A lysine on a helix of the target sits between acidic side chains of the starting nanobody, close to a pair of tyrosines that the nanobody also touches. The target is a CdiI immunity protein domain-containing protein from Gammaproteobacteria. All structures and binding outcomes here are computed predictions, not measurements.

Target sequence: MSRESELRDEFPILAYLLECWYYQGIWTEFKNDEEIWEKAFESAESHGLLAAFNESSTMLGRSETEIHEFIQLFSEANLNADVSYSKEWLYKLYHWLKSRCSGKVL

Starting nanobody: QVQLQESGGGLVQPGGSLRLSCAASGDISGLFGMGWYRQSPGKQRELVATILNDGFTYHVYSVKGRFTISRENAKNAWYLQMNSLKPEDTGVYYCHADFFAEGDSWGQGTQVTVSS

This is the structural model for those sequences.
């Protein structure tokens, strides 16, 4: 099984988010990451948001290099050239998802 | 059960500095990260900065370059160094412990007032 297939099996929601929502030209349609996430998850049920949150939590436990490689593999947008910016992006997504899950889980 | 105690708040003039401290007691097994949040009157509590257990730090744009989060492992203590303080930094600052989906723990808060 290829590295890409293994990562997609482990992180299907993150891979989908990056592939479908971080395409070339995305910044002509959205001003920031939060606008993208609001749209991408607007129809998500609490079950799906929790799954996305758990994927982000798991990926944050990986090394900065692994996080960067995952983002470069699945994203068509040039999110960042620096390894540290990839982890910052993921942390912001994690924080955003956690706030959404807290409101729905409670 | 984790208990968090903040200290170091106070009244300071614009351009001044403060250092907030957070001491944790109790079981910190499973701690993912520590953060500082602040709440201005009539507003919701907002993230200021986070430090993860692996040393990664994140600061929100409005404080980047002025505030620095840090930790002292030997003391189970976390700090927020706040420089170049502005009146808009006024608020109650809360220490926050992040245990992933297992929940959060919060301190009781320390007041920071930036006023001439």
């Amino acid at each position: 099984m290829s590295r890409e297939s293994e990562l997609r099996d482990e992180f299907p929601i993150l891979a989908y988010l990056l592939e479908c929502w971080y395409y070339q030209g995305i910044w002509t349609e959205f001003k920031n990451d939060e606008e993208i996430w609001e749209k991408a998850f607007e129809s998500a049920e609490s079950h799906g948001l929790l799954a996305a949150f758990n994927e982000s939590s798991t990926m944050l436990g990986r090394s900065e290099t692994e996080i960067h490689e995952f983002i470069q593999l699945f994203s068509e947008a040039n999110l960042n050239a620096d390894v540290s910016y990839s982890k910052e992006w993921l942390y912001k997504l994690y924080h955003w998802l956690k706030s959404r899950c807290s409101g729905k889980v409670l | 059960q984790v208990q968090l105690q903040e200290s170091g708040g106070g009244l300071v003039q614009p351009g001044g500095s403060l250092r907030l401290s957070c001491a944790a007691s109790g079981d910190i097994s499973g701690l993912f990260g520590m953060g500082w949040y602040r709440q201005s009157p009539g507003k919701q509590r907002e993230l200021v900065a986070t430090i993860l257990n692996d040393g990664f730090t994140y600061h929100v744009y409005s404080v980047k370059g002025r505030f620095t989060i840090s930790r002292e492992n030997a003391k189970n203590a976390w700090y927020l160094q706040m420089n170049s303080l502005k009146p808009e930094d006024t608020g109650v600052y809360y220490c926050h412990a992040d245990f992933f989906a297992e929940g959060d723990s919060w301190g009781q808060g320390t007041q920071v007032t930036v006023s001439s």

Numbering is sequential along each chain, with no antibody scheme. The lysine is target K98, which forms salt bridges with the binder's CDR3 residues D98 and D104. The tyrosines are target Y91, covered by CDR2, and Y94, contacted by CDR1 and CDR3. Binder framework residues Y37 and L47 meet target H95. Each design is made from, and compared with, the parent sequence, meaning the best one so far.

## Design 1: F32→L + L52→F

Relative to the parent sequence, F32→L + L52→F makes the predicted interaction with the target much weaker. In the parent, CDR1 residue F32 rests against target L60 and Y94, and CDR2 residue L52 against target Y91. The variant has no reliable pose, so its contacts are unknown. Leucine may underfill the first site, or phenylalanine may crowd the second.

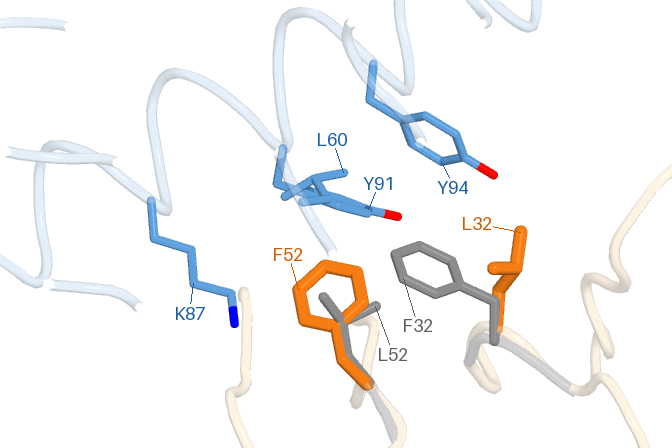
F32→L + L52→F overlaid on the parent's pose, with old side chains in gray, new ones in orange and target L60, K87, Y91 and Y94 in blue. Here and below, any dashes link polar atoms that lie close in one sampled model; a bond that most other predictions lack is treated as absent in the text.

## Design 2: L52→F + D104→E

The L52→F + D104→E variant's predicted affinity decreases sharply. The model cannot place it with confidence. Phenylalanine again brings a rigid ring to where leucine lay against target Y91. Glutamate keeps the charge that binder D104 offers target K98, but its extra length could misalign the salt bridge. Either substitution could be responsible.

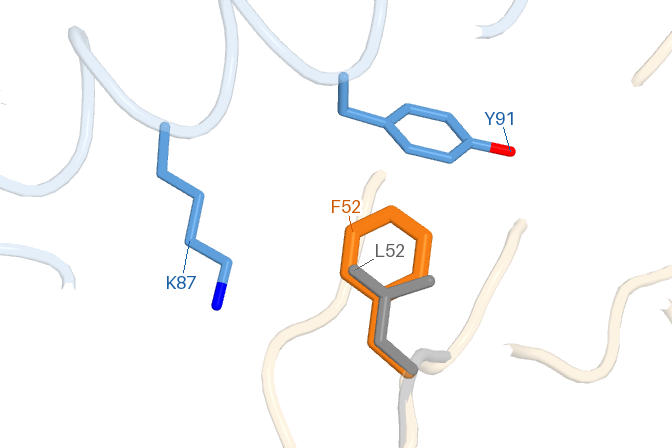
L52→F overlaid on the parent's pose, beside target K87 and Y91.

## Design 3: Y58→R + G103→P

As far as predicted binding goes, Y58→R + G103→P is strongly detrimental. CDR2 residue Y58 spreads over target E88, Y91 and K92, while CDR3 residue G103 only grazes target K98. No dependable pose emerges. Arginine could pair with E88, but it gives up the aromatic ring and brings positive charge near K92. Proline may also restrict the loop's backbone.

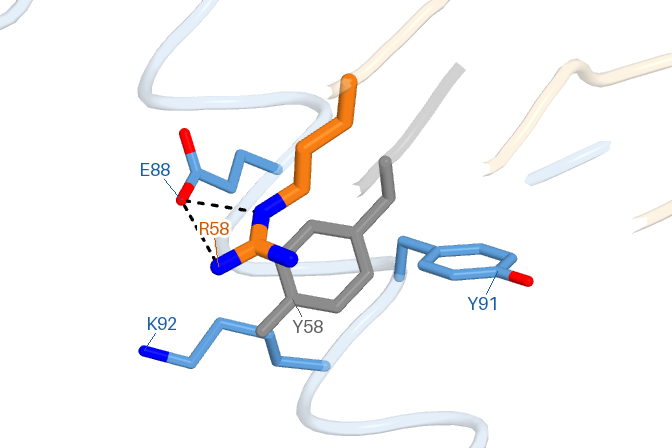
Y58→R with target E88, Y91 and K92.

## Design 4: F32→D + F56→V

After F32→D + F56→V, the binder is expected to show a large loss in affinity, and its position on the target becomes uncertain. Aspartate puts a charge where binder F32 met the nonpolar surfaces of target L60 and Y94. Valine is probably too short to cover target K87, E88 and Y91 as the CDR2 ring of F56 does.

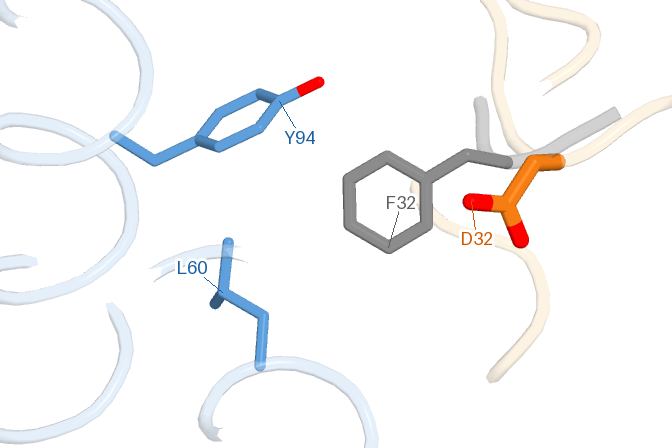
F32→D overlaid on the parent's pose, beside target L60 and Y94.

## Design 5: Y58→E + D98→K

Bearing Y58→E + D98→K, the binder is predicted to bind far less strongly. Binder D98 hydrogen-bonds to target Y94 as well as pairing with target K98, so a lysine here would face a like charge. Glutamate in place of binder Y58 would likewise sit near target E88. Repulsion is plausible at both sites, though there is no trustworthy pose to confirm it.

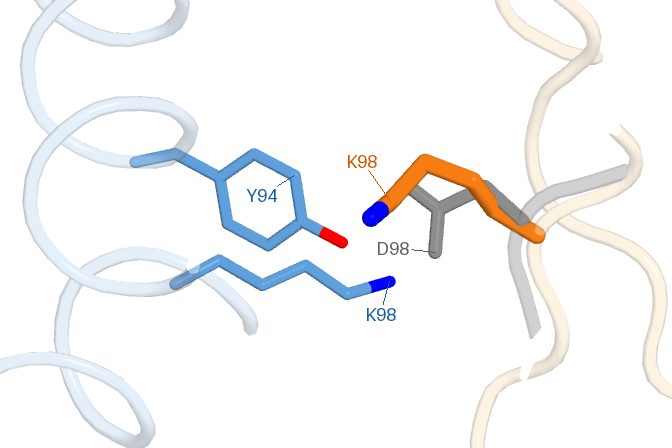
D98→K overlaid on the parent's pose, beside target Y94 and K98.

## Design 6: D54→S + F100→L

With D54→S + F100→L in place, predicted binding falls steeply, and the complex is poorly defined. Serine cannot make the salt bridge from CDR2 residue D54 to target K87. CDR3 residue F100 lies against target S57 and Y94 and hydrogen-bonds through its backbone to target K98. Leucine could keep that backbone bond but offers less surface. The two effects cannot be separated.

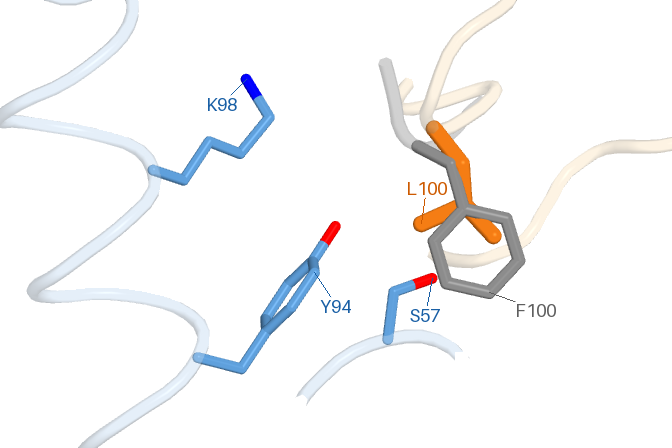
F100→L with target S57, Y94 and K98.

## Design 7: D98→I + F100→Q

Compared with the parent sequence, D98→I + F100→Q makes the modelled interaction much weaker. Isoleucine has neither the charge nor the hydrogen-bonding group that binder D98 presents to target K98 and Y94. Glutamine replaces the nearby ring with a flexible, polar side chain. No convincing pose results, perhaps because both substitutions disturb the contact with target Y94.

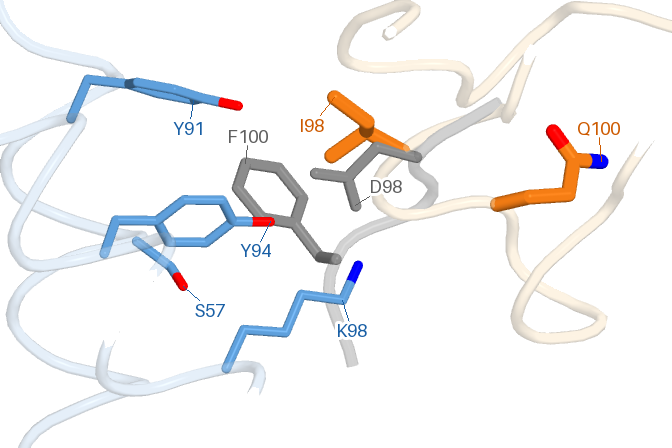
D98→I + F100→Q overlaid on the parent's pose, among target S57, Y91, Y94 and K98.

## Design 8: G103→E + D104→G

The computed affinity of the G103→E + D104→G variant decreases greatly. The pair moves an acidic side chain one step along CDR3, from the position that bridges to target K98 to one that hardly reaches it. The variant has no settled pose. Net charge is unchanged, which suggests that the placement of the acid matters, although a shifted glycine could also reshape the loop.

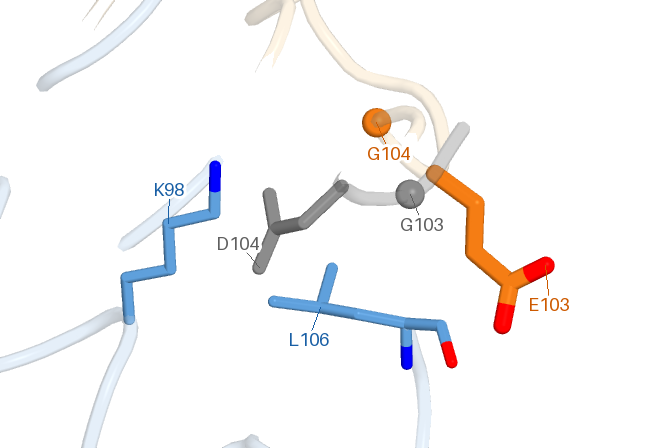
G103→E + D104→G with target K98 and L106.

## Design 9: A101→V + G103→D

For predicted binding, A101→V + G103→D is beneficial. CDR3 residue A101 only brushes target F53, whereas the larger valine packs against its ring. Binder D103 makes no lasting contact with the target, and binder D98 now also packs against target Y94. Added nonpolar contact is the likeliest explanation, but the aspartate could contribute through loop shape. Both substitutions enter the parent sequence.

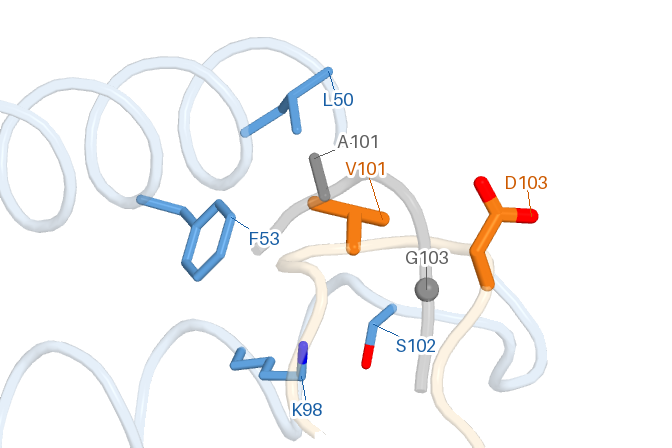
A101→V + G103→D with target L50, F53, K98 and S102.

## Design 10: D98→L + D104→Y

After D98→L + D104→Y, the binder is predicted to lose much of the parent's affinity. Both aspartates that pair with target K98 become uncharged, and leucine cannot hydrogen-bond to target Y94. The model finds no secure placement. The new side chains have more nonpolar surface, but this apparently cannot make up for leaving the lysine without its partners.

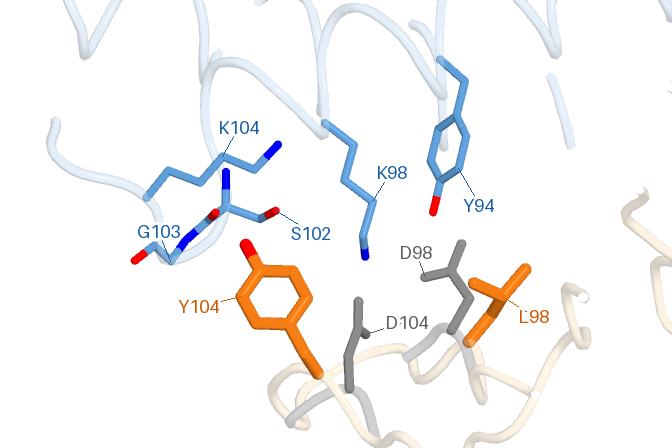
D98→L + D104→Y overlaid on the parent's pose, near target Y94, K98, S102, G103 and K104.

## Design 11: Y58→R + F100→S

Carrying Y58→R + F100→S, the binder is expected to bind far less strongly, and its pose is unresolved. Serine removes the ring that lay against target S57 and Y94, with nothing added nearby to compensate. Arginine again displaces the tyrosine from target E88, Y91 and K92. Its recurrence from design 3 casts suspicion on it without isolating its effect.

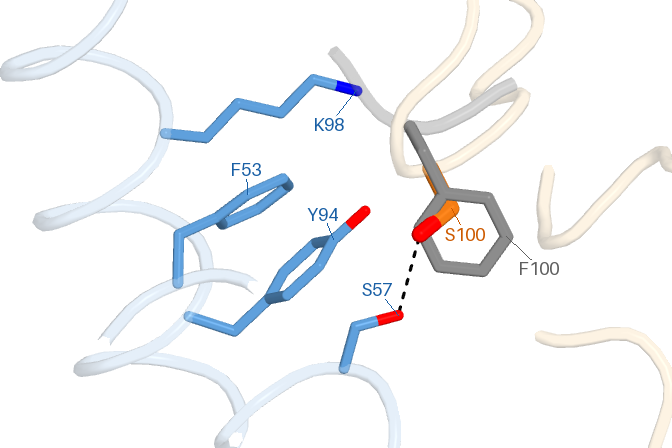
F100→S with target F53, S57, Y94 and K98.

## Design 12: F100→G + E102→L

With F100→G + E102→L in place, predicted binding rises. Binder E102 had no stable contact, but leucine nestles against target L50, F53, K98 and C101. Binder G100 gives up the ring's packing and hydrogen-bonds through its backbone to target S57, while binder V101 takes over the backbone bond to K98.

Glycine's flexibility may let CDR3 settle so that leucine reaches this largely hydrophobic patch, though neither substitution is tested alone. Both are carried into the parent sequence.

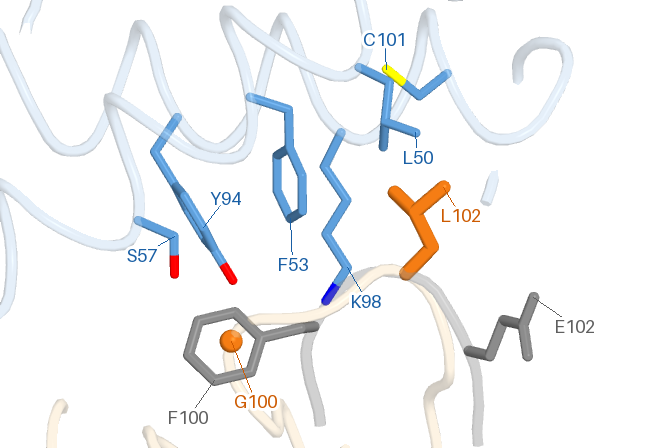
F100→G + E102→L with target L50, F53, S57, Y94, K98 and C101.

## Design 13: D98→F + L102→I

Relative to the updated parent sequence, D98→F + L102→I makes the predicted interaction far weaker. Phenylalanine cannot reproduce the polar bonds from binder D98 to target Y94 and K98. Isoleucine is as hydrophobic as leucine, but branches nearer the backbone and may fit target L50 and F53 differently. With no credible pose, and D98 lost as well, this says little about isoleucine itself.

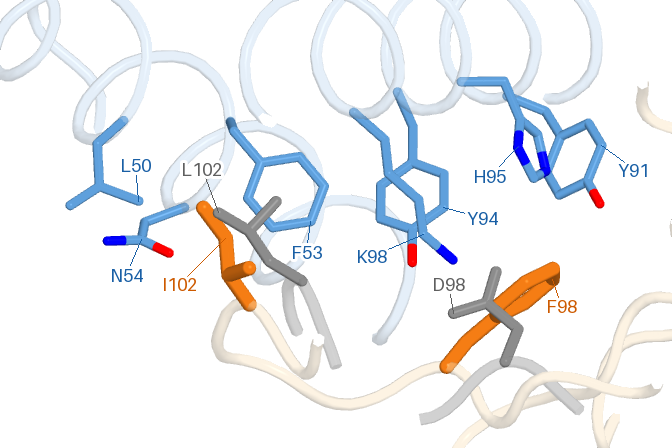
D98→F + L102→I with target L50, F53, Y91, Y94, H95 and K98.

## Design 14: L52→Y + V101→Y

The L52→Y + V101→Y variant's predicted affinity decreases markedly. Binder Y52 still packs on target Y91 and adds a hydrogen bond to target H95, and binder Y101 keeps the backbone bond to target K98. However, framework residue Y37 loses its own bond to H95 and its contact with target L106, and framework Q44 leaves target V105. The larger rings may shift the binder, so that a new hydrogen bond comes at the cost of framework contacts.

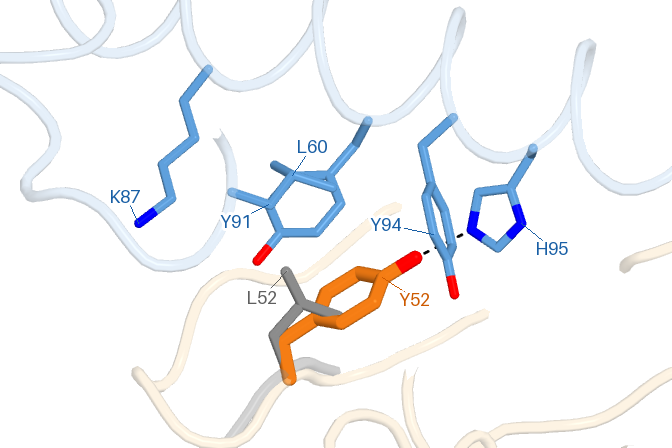
L52→Y with target L60, K87, Y91, Y94 and H95.

## Design 15: Y58→G + V101→Y

In terms of modelled binding, Y58→G + V101→Y is highly detrimental. Glycine strips away the side chain covering target E88, Y91 and K92. Binder position 101 bonds to target K98 through its backbone, so a tyrosine adds bulk without an obvious role. This variant cannot be placed reliably, whereas design 14 could with the same tyrosine, which points tentatively to the loss of Y58.

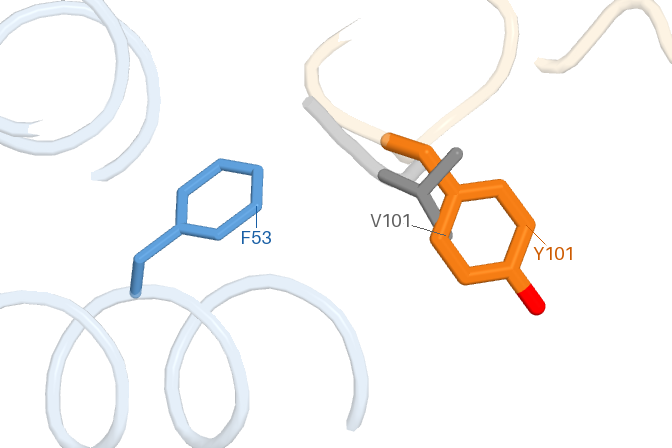
V101→Y beside target F53.

## Design 16: L52→M + G100→K

After L52→M + G100→K, the binder shows a large predicted loss in affinity. Binder M52 keeps contact with target Y91 and also reaches target K87. Binder K100 packs against target S57 and hydrogen-bonds to its backbone, replacing the bond made by glycine. Meanwhile, binder L102 loses contact with target L50. Lysine may pull the loop off the hydrophobic patch, but the contacts alone hardly explain so large a drop.

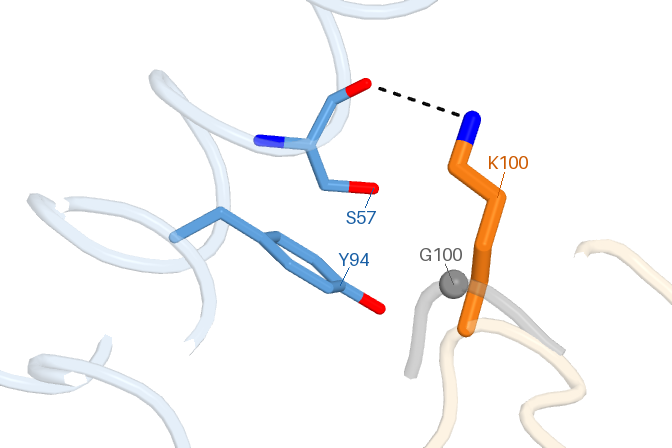
G100→K with target S57 and Y94.

## Design 17: F56→L + D104→F

Bearing F56→L + D104→F, the binder is computed to bind much less strongly, with no well-defined pose. Leucine remains nonpolar but lacks the flat face that binder F56 lays across target K87, E88 and Y91. Phenylalanine at binder position 104 removes a salt bridge to target K98. Both losses could contribute.

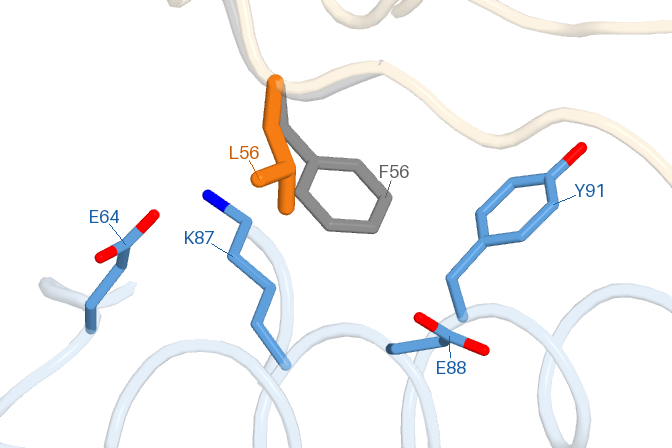
F56→L overlaid on the parent's pose, beside target E64, K87, E88 and Y91.

## Design 18: D98→G + D104→N

With D98→G + D104→N in place, predicted binding falls a long way. Glycine removes the side chain that engages target Y94 and K98, and asparagine keeps the size of binder D104 without its charge. The model yields no firm pose. Binder D103 is still present, but an acid there apparently cannot stand in for those facing the lysine.

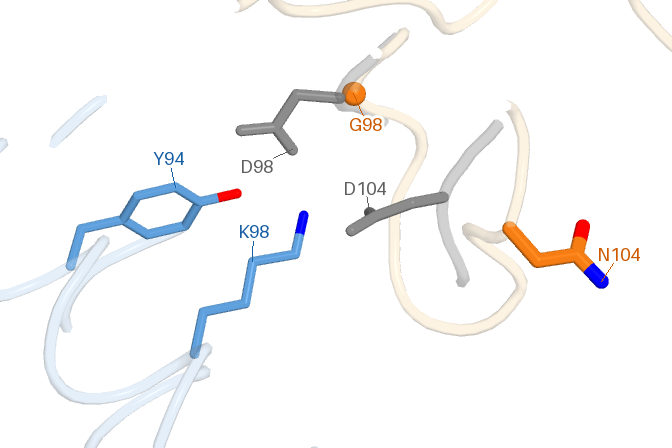
D98→G + D104→N overlaid on the parent's pose, beside target Y94 and K98.

## The best design and what the target favors

The best overall is design 12, which carries F100→G + A101→V + E102→L + G103→D, all in CDR3. It has a confidently modelled interface and is predicted to bind far better than the starting nanobody.

Final sequence: QVQLQESGGGLVQPGGSLRLSCAASGDISGLFGMGWYRQSPGKQRELVATILNDGFTYHVYSVKGRFTISRENAKNAWYLQMNSLKPEDTGVYYCHADFGVLDDSWGQGTQVTVSS

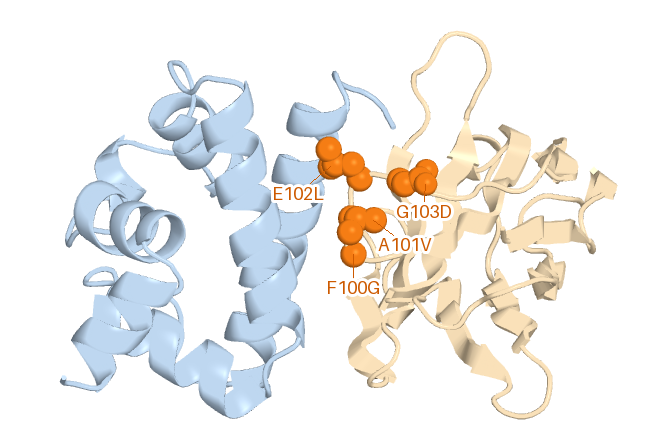
The final complex, with the target in pale blue, the binder in pale orange and side chains that differ from the start as orange spheres.

The predictions favor aspartates at binder positions 98 and 104, flanking target K98, with D98 also bonding to target Y94. They favor leucine at binder position 102 for the patch formed by target L50, F53 and C101, together with glycine at 100 and valine at 101, whose backbones bond to target S57 and K98. Binder D103 accompanies these without a steady contact of its own.

Elsewhere, they favor the original residues. Binder F32 covers target L60 and Y94, while T50, L52, F56 and Y58 surround target Y91, and D54 pairs with target K87. The framework contributes too, with binder Y37 and L47 at target H95, and Y37, Q44 and W106 against the target's V105 and L106 loop.

Since every substitution is tested in a pair, individual preferences remain inferences. The predictions argue against neutralizing or moving the acids at target K98, removing the rings at binder positions 32, 56 and 58, and placing bulkier side chains at binder positions 52 and 101 or a long one at 100.